User: How does an antibody grip a site where hydrophobic loop residues sit beside positively charged arginines and lysines? The target is a DUF4222 domain-containing protein from Enterobacteriaceae.

Target sequence: MINVTGCQIHDGGTRRVWFFNDNSQVVELMNVPLRQRLKFYNASNNTIRTKDVQAEMKRAIERFKKLRGIK

Starting antibody Fv: VH: QITLKESGPTLVKPTQTLTLTCTVSGFSLTSYDVHWIRQPPGKALEWLGVIDYNDNKYYNAAFMSRLTITKDNSKNQVVLTMNNMDPVDTATYYCARSTDDVQGLDYWGQGTLVTVSS VL: DIQMTQSPSSLSASVGDRVTITCKASQDVDQFLAWYQQKPGKAPKLLIYDADDRFTGVPDRFSGSGYGTDFTFTISSLQPEDIATYFCQQSESDPLTFGQGTKLEIK

Computed backbone of the complex, before any changes:
């Protein structure tokens, strides 16, 4: 099961990176015209294009946010 | 239930300032972003700019010098102001919303045609 | 600015035909590509977002595919009510940009 292990905020709050237990990452772009754009990367830093995997990663982020009270 | 509606003058003379108001219903301006887009007759849609849920504004550089977007969250209104109108600015003007996931522009107003002529 | 180039600019097809429209971005836009339907005198309606996700209430005959720079929009079985102009739109970077549209007519 894929789970978030942490996140970091960069570039003055305009970029947030979510780290996963399988060393994959999600980069969230904030404060842009279409805010909270998500880009999905595997452990080899290649783009994940599979929508089911992207959805699983989104659900993991939402679980982590709920448990930690993060927006 | 979700609606956006553009209102304002339909005829503007060259050099005058256009002011359009987008009145929204069924969602909160504190949770959604509102965009302005125009469509010149028979031409492609042009994105003008956006005001986000935190009041940050982002403008298309092509219009940045004469474009202002503001909002009043309590009145459910987003206002477009465009200075120094020219006949080439004749277009249908739309407001549309977006969300925090990348869905594009999910709900649009019906649009208002603004004609710029002497 | 990222330029969106659609092809064809217009096409005519019969009810029941499979229709394919393409959109090419001048730069990589990842999956951040939407498709809209616009009927004469009306605002655009969102059909597809994130390249291949159907928006709420959009019939199954509408689909999208692609990633990066090359995108395809398909109507699997054309219906009379599908007469419209169709636009792609990228949301990878500012400014948001639209294709010039494809006008679809029924024979």
């Amino acid at each position: 099961m894929i789970n978030v292990t942490g996140c970091q905020i960069h570039d003055g709050g305009t970029r947030r990176v979510w780290f996963f237990n399988d060393n994959s990452q999600v980069v969230e772009l904030m404060n842009v015209p279409l805010r909270q754009r998500l880009k999905f990367y595997n452990a080899s830093n290649n783009t994940i294009r599979t929508k089911d995997v992207q959805a699983e990663m989104k659900r993991a982020i939402e679980r982590f946010k709920k448990l930690r009270g993060i927006k | 239930q979700i609606t956006l509606k553009e209102s304002g003058p339909t005829l503007v003379k060259p050099t005058q300032t256009l002011t359009l108001t987008c009145t929204v219903s069924g969602f909160s301006l504190t949770s959604y972003d509102v965009h302005w887009i125009r469509q010149p007759p028979g031409k492609a849609l042009e994105w003008l700019g956006v005001i986000d849920y935190n009041d940050n504004k982002y403008y298309n550089a092509a219009f940045m010098s004469r474009l202002t977007i503001t909002k009043d969250n309590s009145k459910n209104q987003v206002v477009l102001t465009m200075n120094n109108m020219d006949p080439v600015d004749t277009a249908t003007y739309y407001c549309a919303r977006s969300t925090d996931d990348v869905q594009g522009l999910d709900y649009w107003g019906q649009g208002t045609l603004v004609t710029v002529s002497s | 600015d990222i330029q969106m180039t659609q092809s064809p600019s217009s096409l005519s097809a019969s009810v029941g035909d499979r229709v394919t429209i393409t959109c090419k971005a001048s730069q990589d836009v990842d999956q951040f590509l939407a498709w809209y339907q616009q009927k004469p005198g009306k605002a655009p309606k969102l059909l597809i977002y994130d390249a291949d996700d159907r928006f709420t209430g959009v019939p199954d005959r509408f689909s999208g595919s692609g990633y990066g720079t090359d995108f395809t929009f398909t109507i699997s079985s054309l219906q009379p009510e599908d007469i419209a102009t169709y636009f792609c739109q990228q949301s990878e970077s500012d400014p948001l940009t639209f294709g010039q549209g494809t006008k679809l007519e029924i024979k």

Expert: It has to shelter the nonpolar side chains while offering partners to the charges it draws out of water. The starting design meets the target's Pro33 and Leu34 largely with hydrophobic residues, and the target's Arg35, Lys39 and Lys51 with carboxylates. Numbering is sequential along each chain. All structures and binding effects here are predicted, not measured.

User: What happens with heavy D52W/D100E?

Expert: Predicted affinity rises, and this mutant becomes the working design. In CDR-H2, heavy Asp52 has no steady contact, whereas tryptophan lies against the target's Pro33 and Arg35 and hydrogen-bonds to that proline's backbone. In CDR-H3, heavy Glu100 keeps the aspartate's salt bridge to target Arg35 and its contact with target Gln36. The new indole contacts are a plausible cause, but the swaps arrive together, so neither can take the credit.

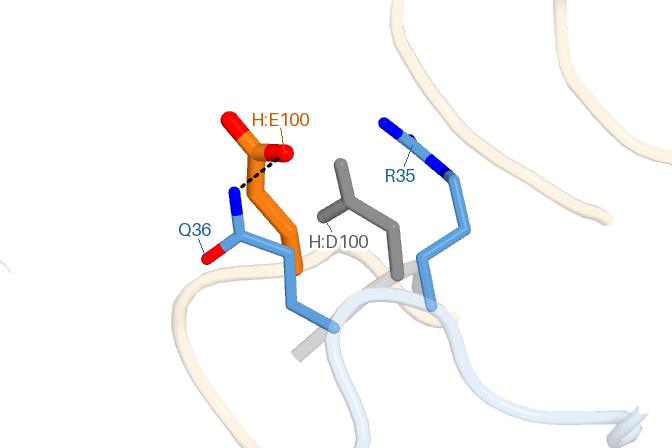
Heavy D100E is shown beside target Arg35 and Gln36, with the old side chain gray, the new one orange and target residues blue. Each close-up shows one of several predicted models, with close polar atoms joined by dashes; the description keeps to bonds found in a majority of the models.

User: What about adding heavy H35W with light F32D?

Expert: That mutant ranks worse. Heavy Trp35 in CDR-H1 meets target Pro33 and Leu34 more fully than histidine does. Light Asp32 in CDR-L1 replaces an aromatic ring against target Arg37 and Lys39 with salt bridges to both. However, hydrogen bonds disappear between heavy Ser31 and target Arg35, and between light Gln31 and target Gln54. Those losses may outweigh the gains.

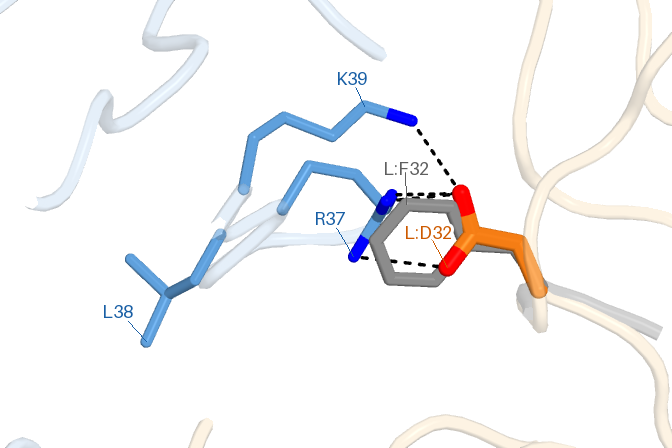
Light F32D is shown with target Arg37, Leu38 and Lys39.

User: How does heavy Q103S fare?

Expert: It is computed to be favorable and joins the working design. Heavy Gln103 in CDR-H3 rests against target Leu34 and hydrogen-bonds to the target's Arg37 and Arg35 backbone, while serine only grazes the site. Nearby, light Ser91 and Glu92 lose backbone hydrogen bonds to target Arg37, and that serine forms a different hydrogen bond to it. A smaller residue may let the neighborhood settle better, despite making less contact itself.

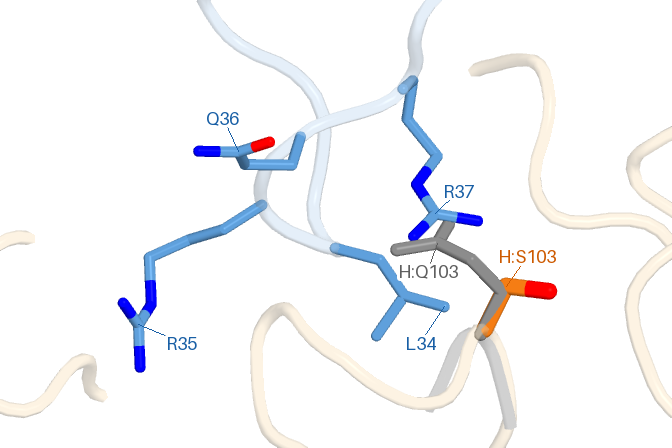
Heavy Q103S appears beside the target stretch from Leu34 to Arg37.

User: And heavy Y53F together with light S93Y?

Expert: Predicted affinity falls sharply. Either ring at heavy position 53 in CDR-H2 leans on target Arg35. Light Ser93 in CDR-L3 brushes target Val32 and Pro33, and tyrosine there finds no lasting partner. These small differences do not explain the drop or show which swap causes it.

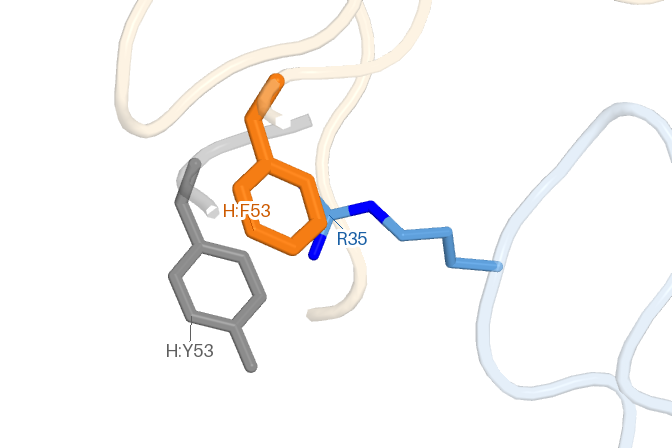
Heavy Y53F is drawn with target Arg35.

User: What does light D52W do?

Expert: It is computed to be strongly unfavorable. Light Asp52 in CDR-L2 forms a salt bridge with target Lys51, which tryptophan gives up for a glancing contact with target Arg49. Light Asp50 also loses its backbone hydrogen bond to that lysine. This patch appears to prefer a compact negative charge to a large neutral ring.

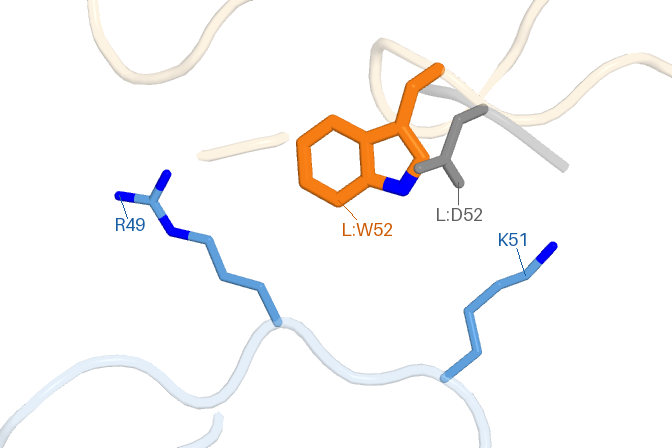
Light D52W is shown near target Arg49 and Lys51.

User: What is the effect of light E92M?

Expert: The mutant ranks worse. Light Glu92 in CDR-L3 touches target Leu29 and pairs with the charge of target Lys39. Methionine keeps the leucine contact but cannot make the salt bridge, which probably accounts for the cost.

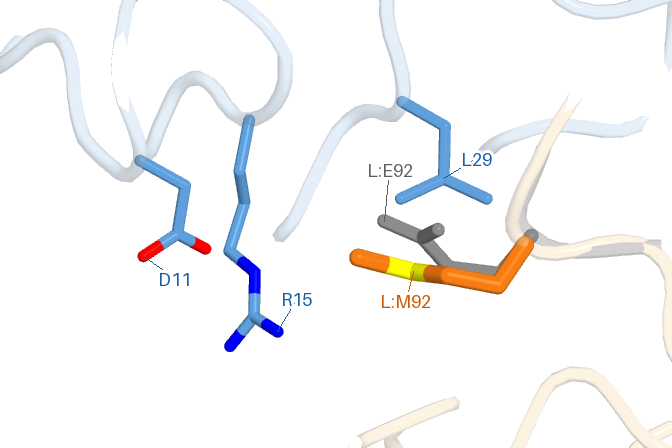
Light E92M is shown with target Asp11, Arg15 and Leu29, with the old binder laid onto the new pose.

User: How about heavy W52Y?

Expert: Predicted affinity falls steeply. Tyrosine still lies against target Arg35, but its hydrogen bond goes to the backbone of target Val32 instead of Pro33. Both this position and heavy Val50 lose their packing against the proline. The larger indole seems better shaped to span the proline and arginine while donating a hydrogen bond.

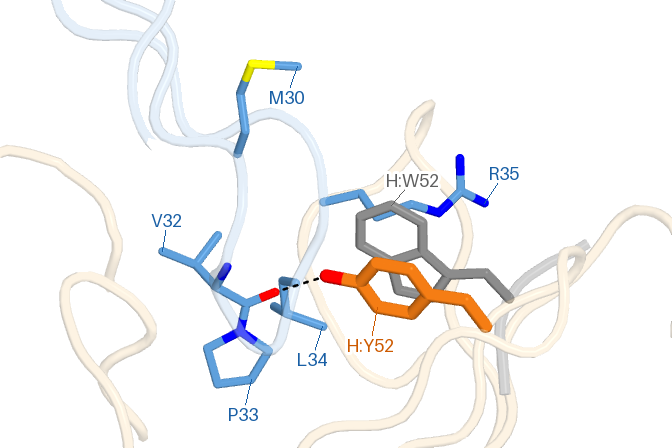
Heavy W52Y appears with target Met30, Val32, Pro33, Leu34 and Arg35.

User: And light D30Q?

Expert: It ranks far worse. Light Asp30 in CDR-L1 sits against target Lys39, which glutamine hardly touches. Light Ser91 also loses its hydrogen bond to target Arg37. Removing a negative charge beside a lysine may weaken attraction even where no salt bridge is modelled.

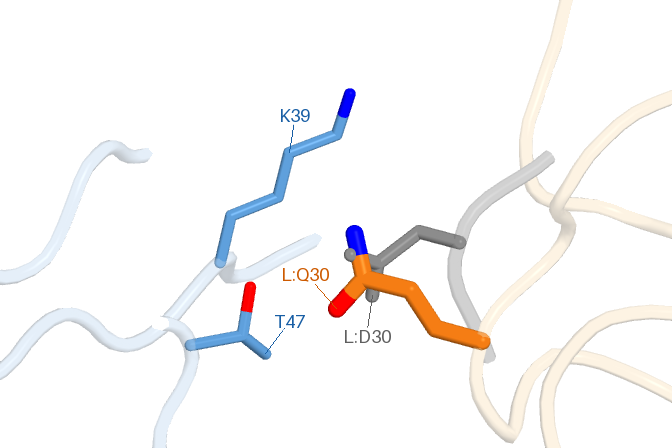
Light D30Q is drawn with target Lys39 and Thr47.

User: What comes of heavy Y32S?

Expert: Predicted affinity rises, so the working design takes this swap. Tyrosine and serine at this CDR-H1 position both only skim target Arg35, and heavy Glu100 loses a hydrogen bond to target Gln36. The contacts do not explain the gain.

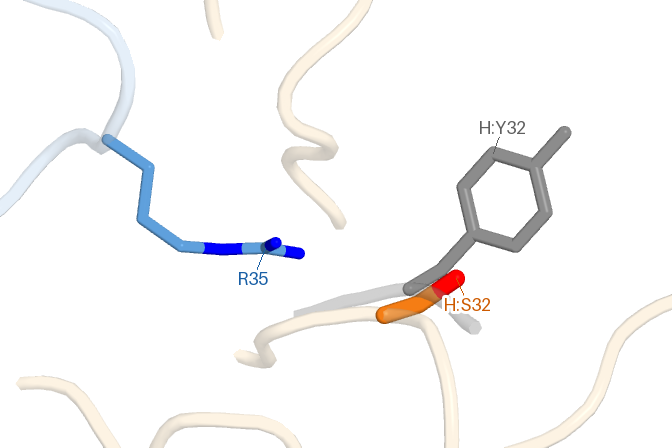
Heavy Y32S is shown beside target Arg35.

User: What about heavy L105F?

Expert: The ranking is essentially unchanged, and the working design keeps its leucine. Either side chain at this CDR-H3 position has only marginal contact with target Leu34. Heavy Tyr58 gains contact with target Val32, and heavy Glu100 regains its bond to target Gln36, without evident benefit.

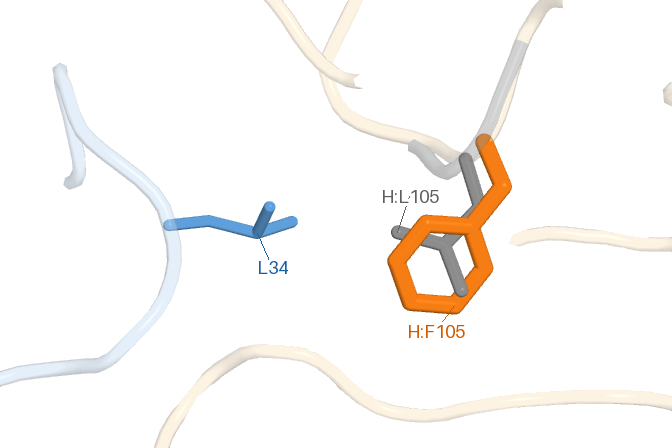
Heavy L105F is drawn with target Leu34.

User: And the combination heavy V34I/L105F?

Expert: It is computed to be about neutral and is not kept. Heavy position 34 in CDR-H1 makes no steady target contact as valine or isoleucine, and heavy Phe105 again only grazes target Leu34.

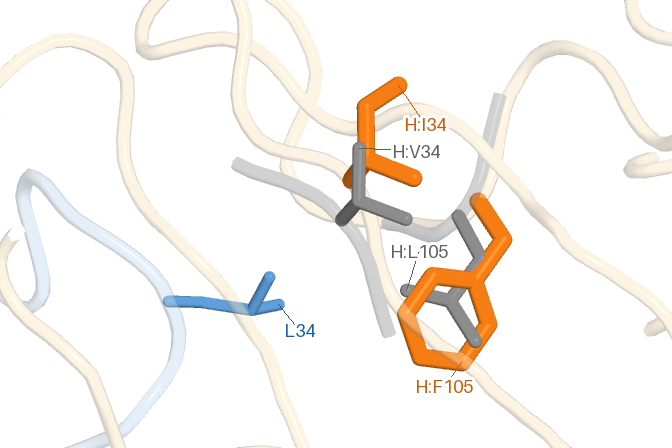
Heavy V34I/L105F appears with target Leu34.

User: How does heavy W52Y fare now that heavy Ser32 is in place?

Expert: It again ranks far worse. The swap removes the indole that engages target Pro33 and Arg35, and this mutant cannot be placed reliably on the target, so its new contacts are unknown. The predicted preference for tryptophan holds in both backgrounds.

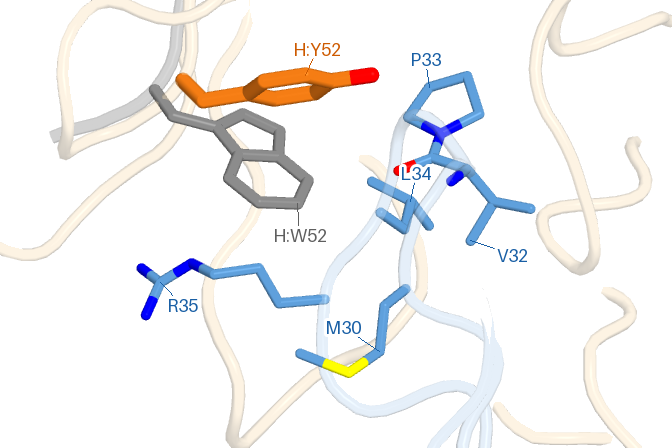
Heavy W52Y is laid onto the earlier design's pose beside target Met30 and Val32 through Arg35.

User: What happens with heavy S103W?

Expert: Predicted affinity falls. In the working design, heavy Ser103 now hydrogen-bonds to target Arg37. Tryptophan trades that bond for contact with target Gln36 and Lys58. Serine thus outranks both glutamine and tryptophan, suggesting that a small polar group suits this spot.

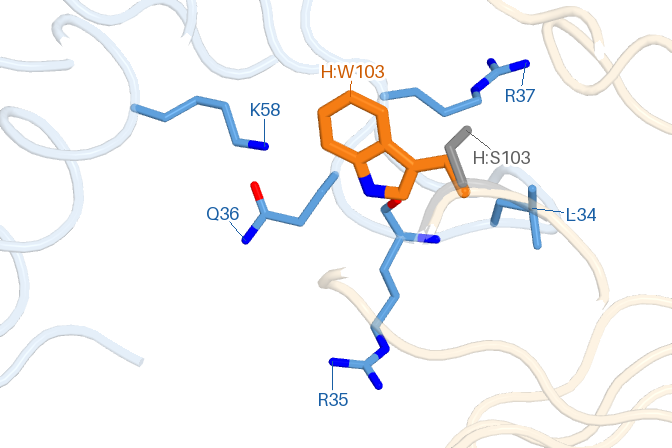
Heavy S103W is shown with target Leu34 through Arg37 and Lys58.

User: What about light D50Y/D52W?

Expert: The pair is computed to be highly unfavorable. In CDR-L2, light Tyr50 hydrogen-bonds to the backbone of target Gln36 and Leu38 and touches target Lys58, while light Trp52 rests on target Lys51. Gone are the salt bridges from light Asp50 to target Arg37 and from light Asp52 to target Lys51. Aromatic contact apparently cannot replace that charge pairing, though light D52W is very costly alone, so the effect of light D50Y is unclear.

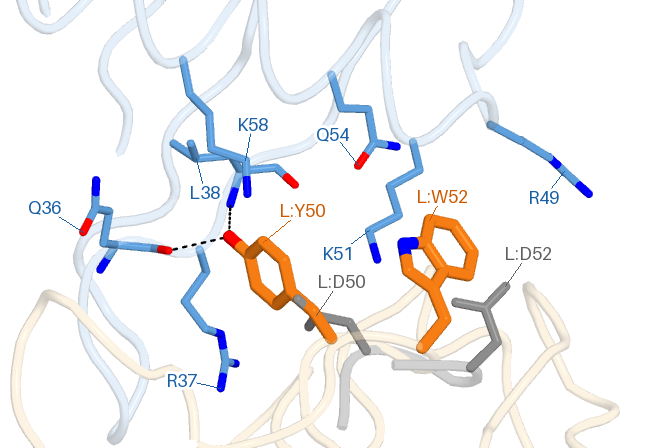
Light D50Y/D52W appears with target residues including Gln36, Arg37, Leu38, Lys51 and Lys58.

User: And heavy S98T with light L96K?

Expert: This mutant ranks much worse. Beforehand, heavy Ser98 in CDR-H3 brushes target Leu34, and light Leu96 in CDR-L3 lies against target Pro33. The mutant yields no trustworthy model of the complex. A lysine in a hydrophobic patch facing a basic target is a plausible liability, but the swaps are not separated.

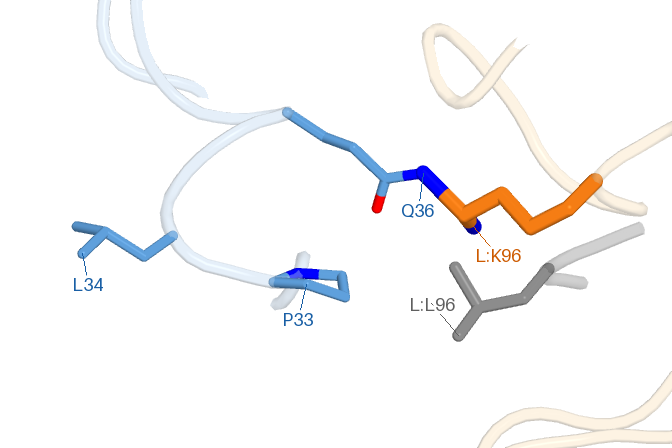
Light L96K is drawn with target Pro33, Leu34 and Gln36.

User: What does heavy G104A/L105F do?

Expert: Predicted affinity rises, and both swaps enter the working design. These CDR-H3 positions only skim target Leu34, before and after. Nearby, heavy Ser103 gains a hydrogen bond to the backbone of target Arg35. Heavy Glu100 regains its bond to target Gln36, although it loses packing against target Arg35 and approaches the like charge of target Glu62. Since heavy L105F alone is neutral, the alanine seems to matter, by itself or with the phenylalanine, perhaps by restricting a loop that glycine leaves flexible.

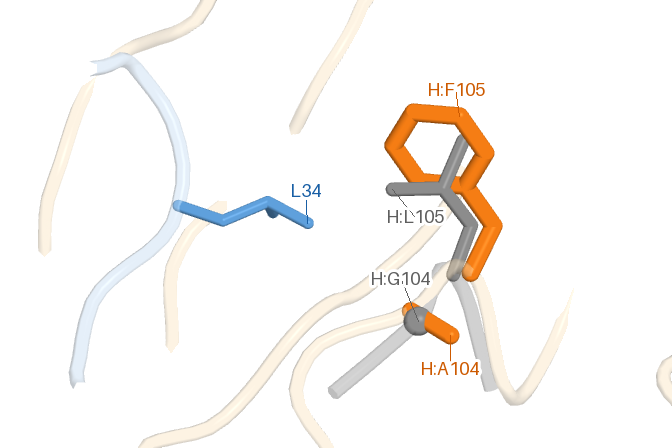
Heavy G104A/L105F is shown beside target Leu34.

User: Which design comes out best overall?

Expert: The one carrying heavy Y32S/D52W/D100E/Q103S/G104A/L105F, with the light chain unchanged. It ranks far better than the start, and its interface is predicted with confidence.

Final design: VH: QITLKESGPTLVKPTQTLTLTCTVSGFSLTSSDVHWIRQPPGKALEWLGVIWYNDNKYYNAAFMSRLTITKDNSKNQVVLTMNNMDPVDTATYYCARSTEDVSAFDYWGQGTLVTVSS VL: DIQMTQSPSSLSASVGDRVTITCKASQDVDQFLAWYQQKPGKAPKLLIYDADDRFTGVPDRFSGSGYGTDFTFTISSLQPEDIATYFCQQSESDPLTFGQGTKLEIK

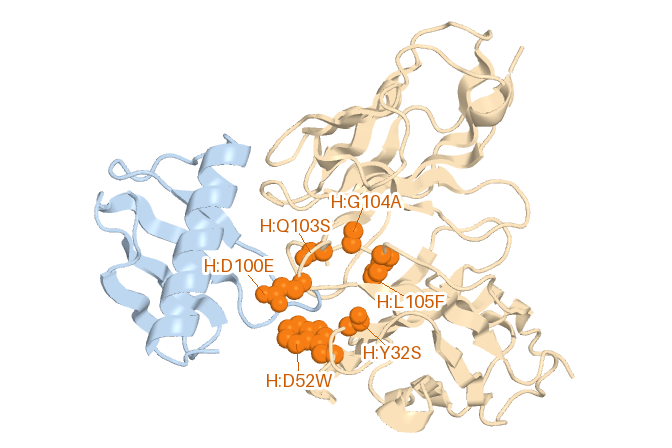
The whole final complex shows the target in pale blue and the binder in pale orange, with side chains that differ from the start as orange spheres.

User: So what does this target want from a binder?

Expert: The predictions favor a hydrophobic cradle flanked by acids. Heavy Trp47, Val50, Trp52 and Tyr58, with light Leu96, surround target Pro33, and tryptophan is strongly preferred to tyrosine at heavy position 52. Heavy Asp33 and Glu100 pair with target Arg35, light Asp50 with target Arg37, light Glu92 with target Lys39, and light Asp52 and Asp53 with target Lys51. The predictions also favor small serines at heavy positions 32 and 103, and heavy Ala104 alongside Phe105.

They argue against removing the acids at light positions 30, 52 and 92, adding bulk at heavy position 103 and, less certainly, putting a positive charge in the cradle. New contacts alone are a poor guide here, so weigh each against the salt bridges and hydrogen bonds it displaces.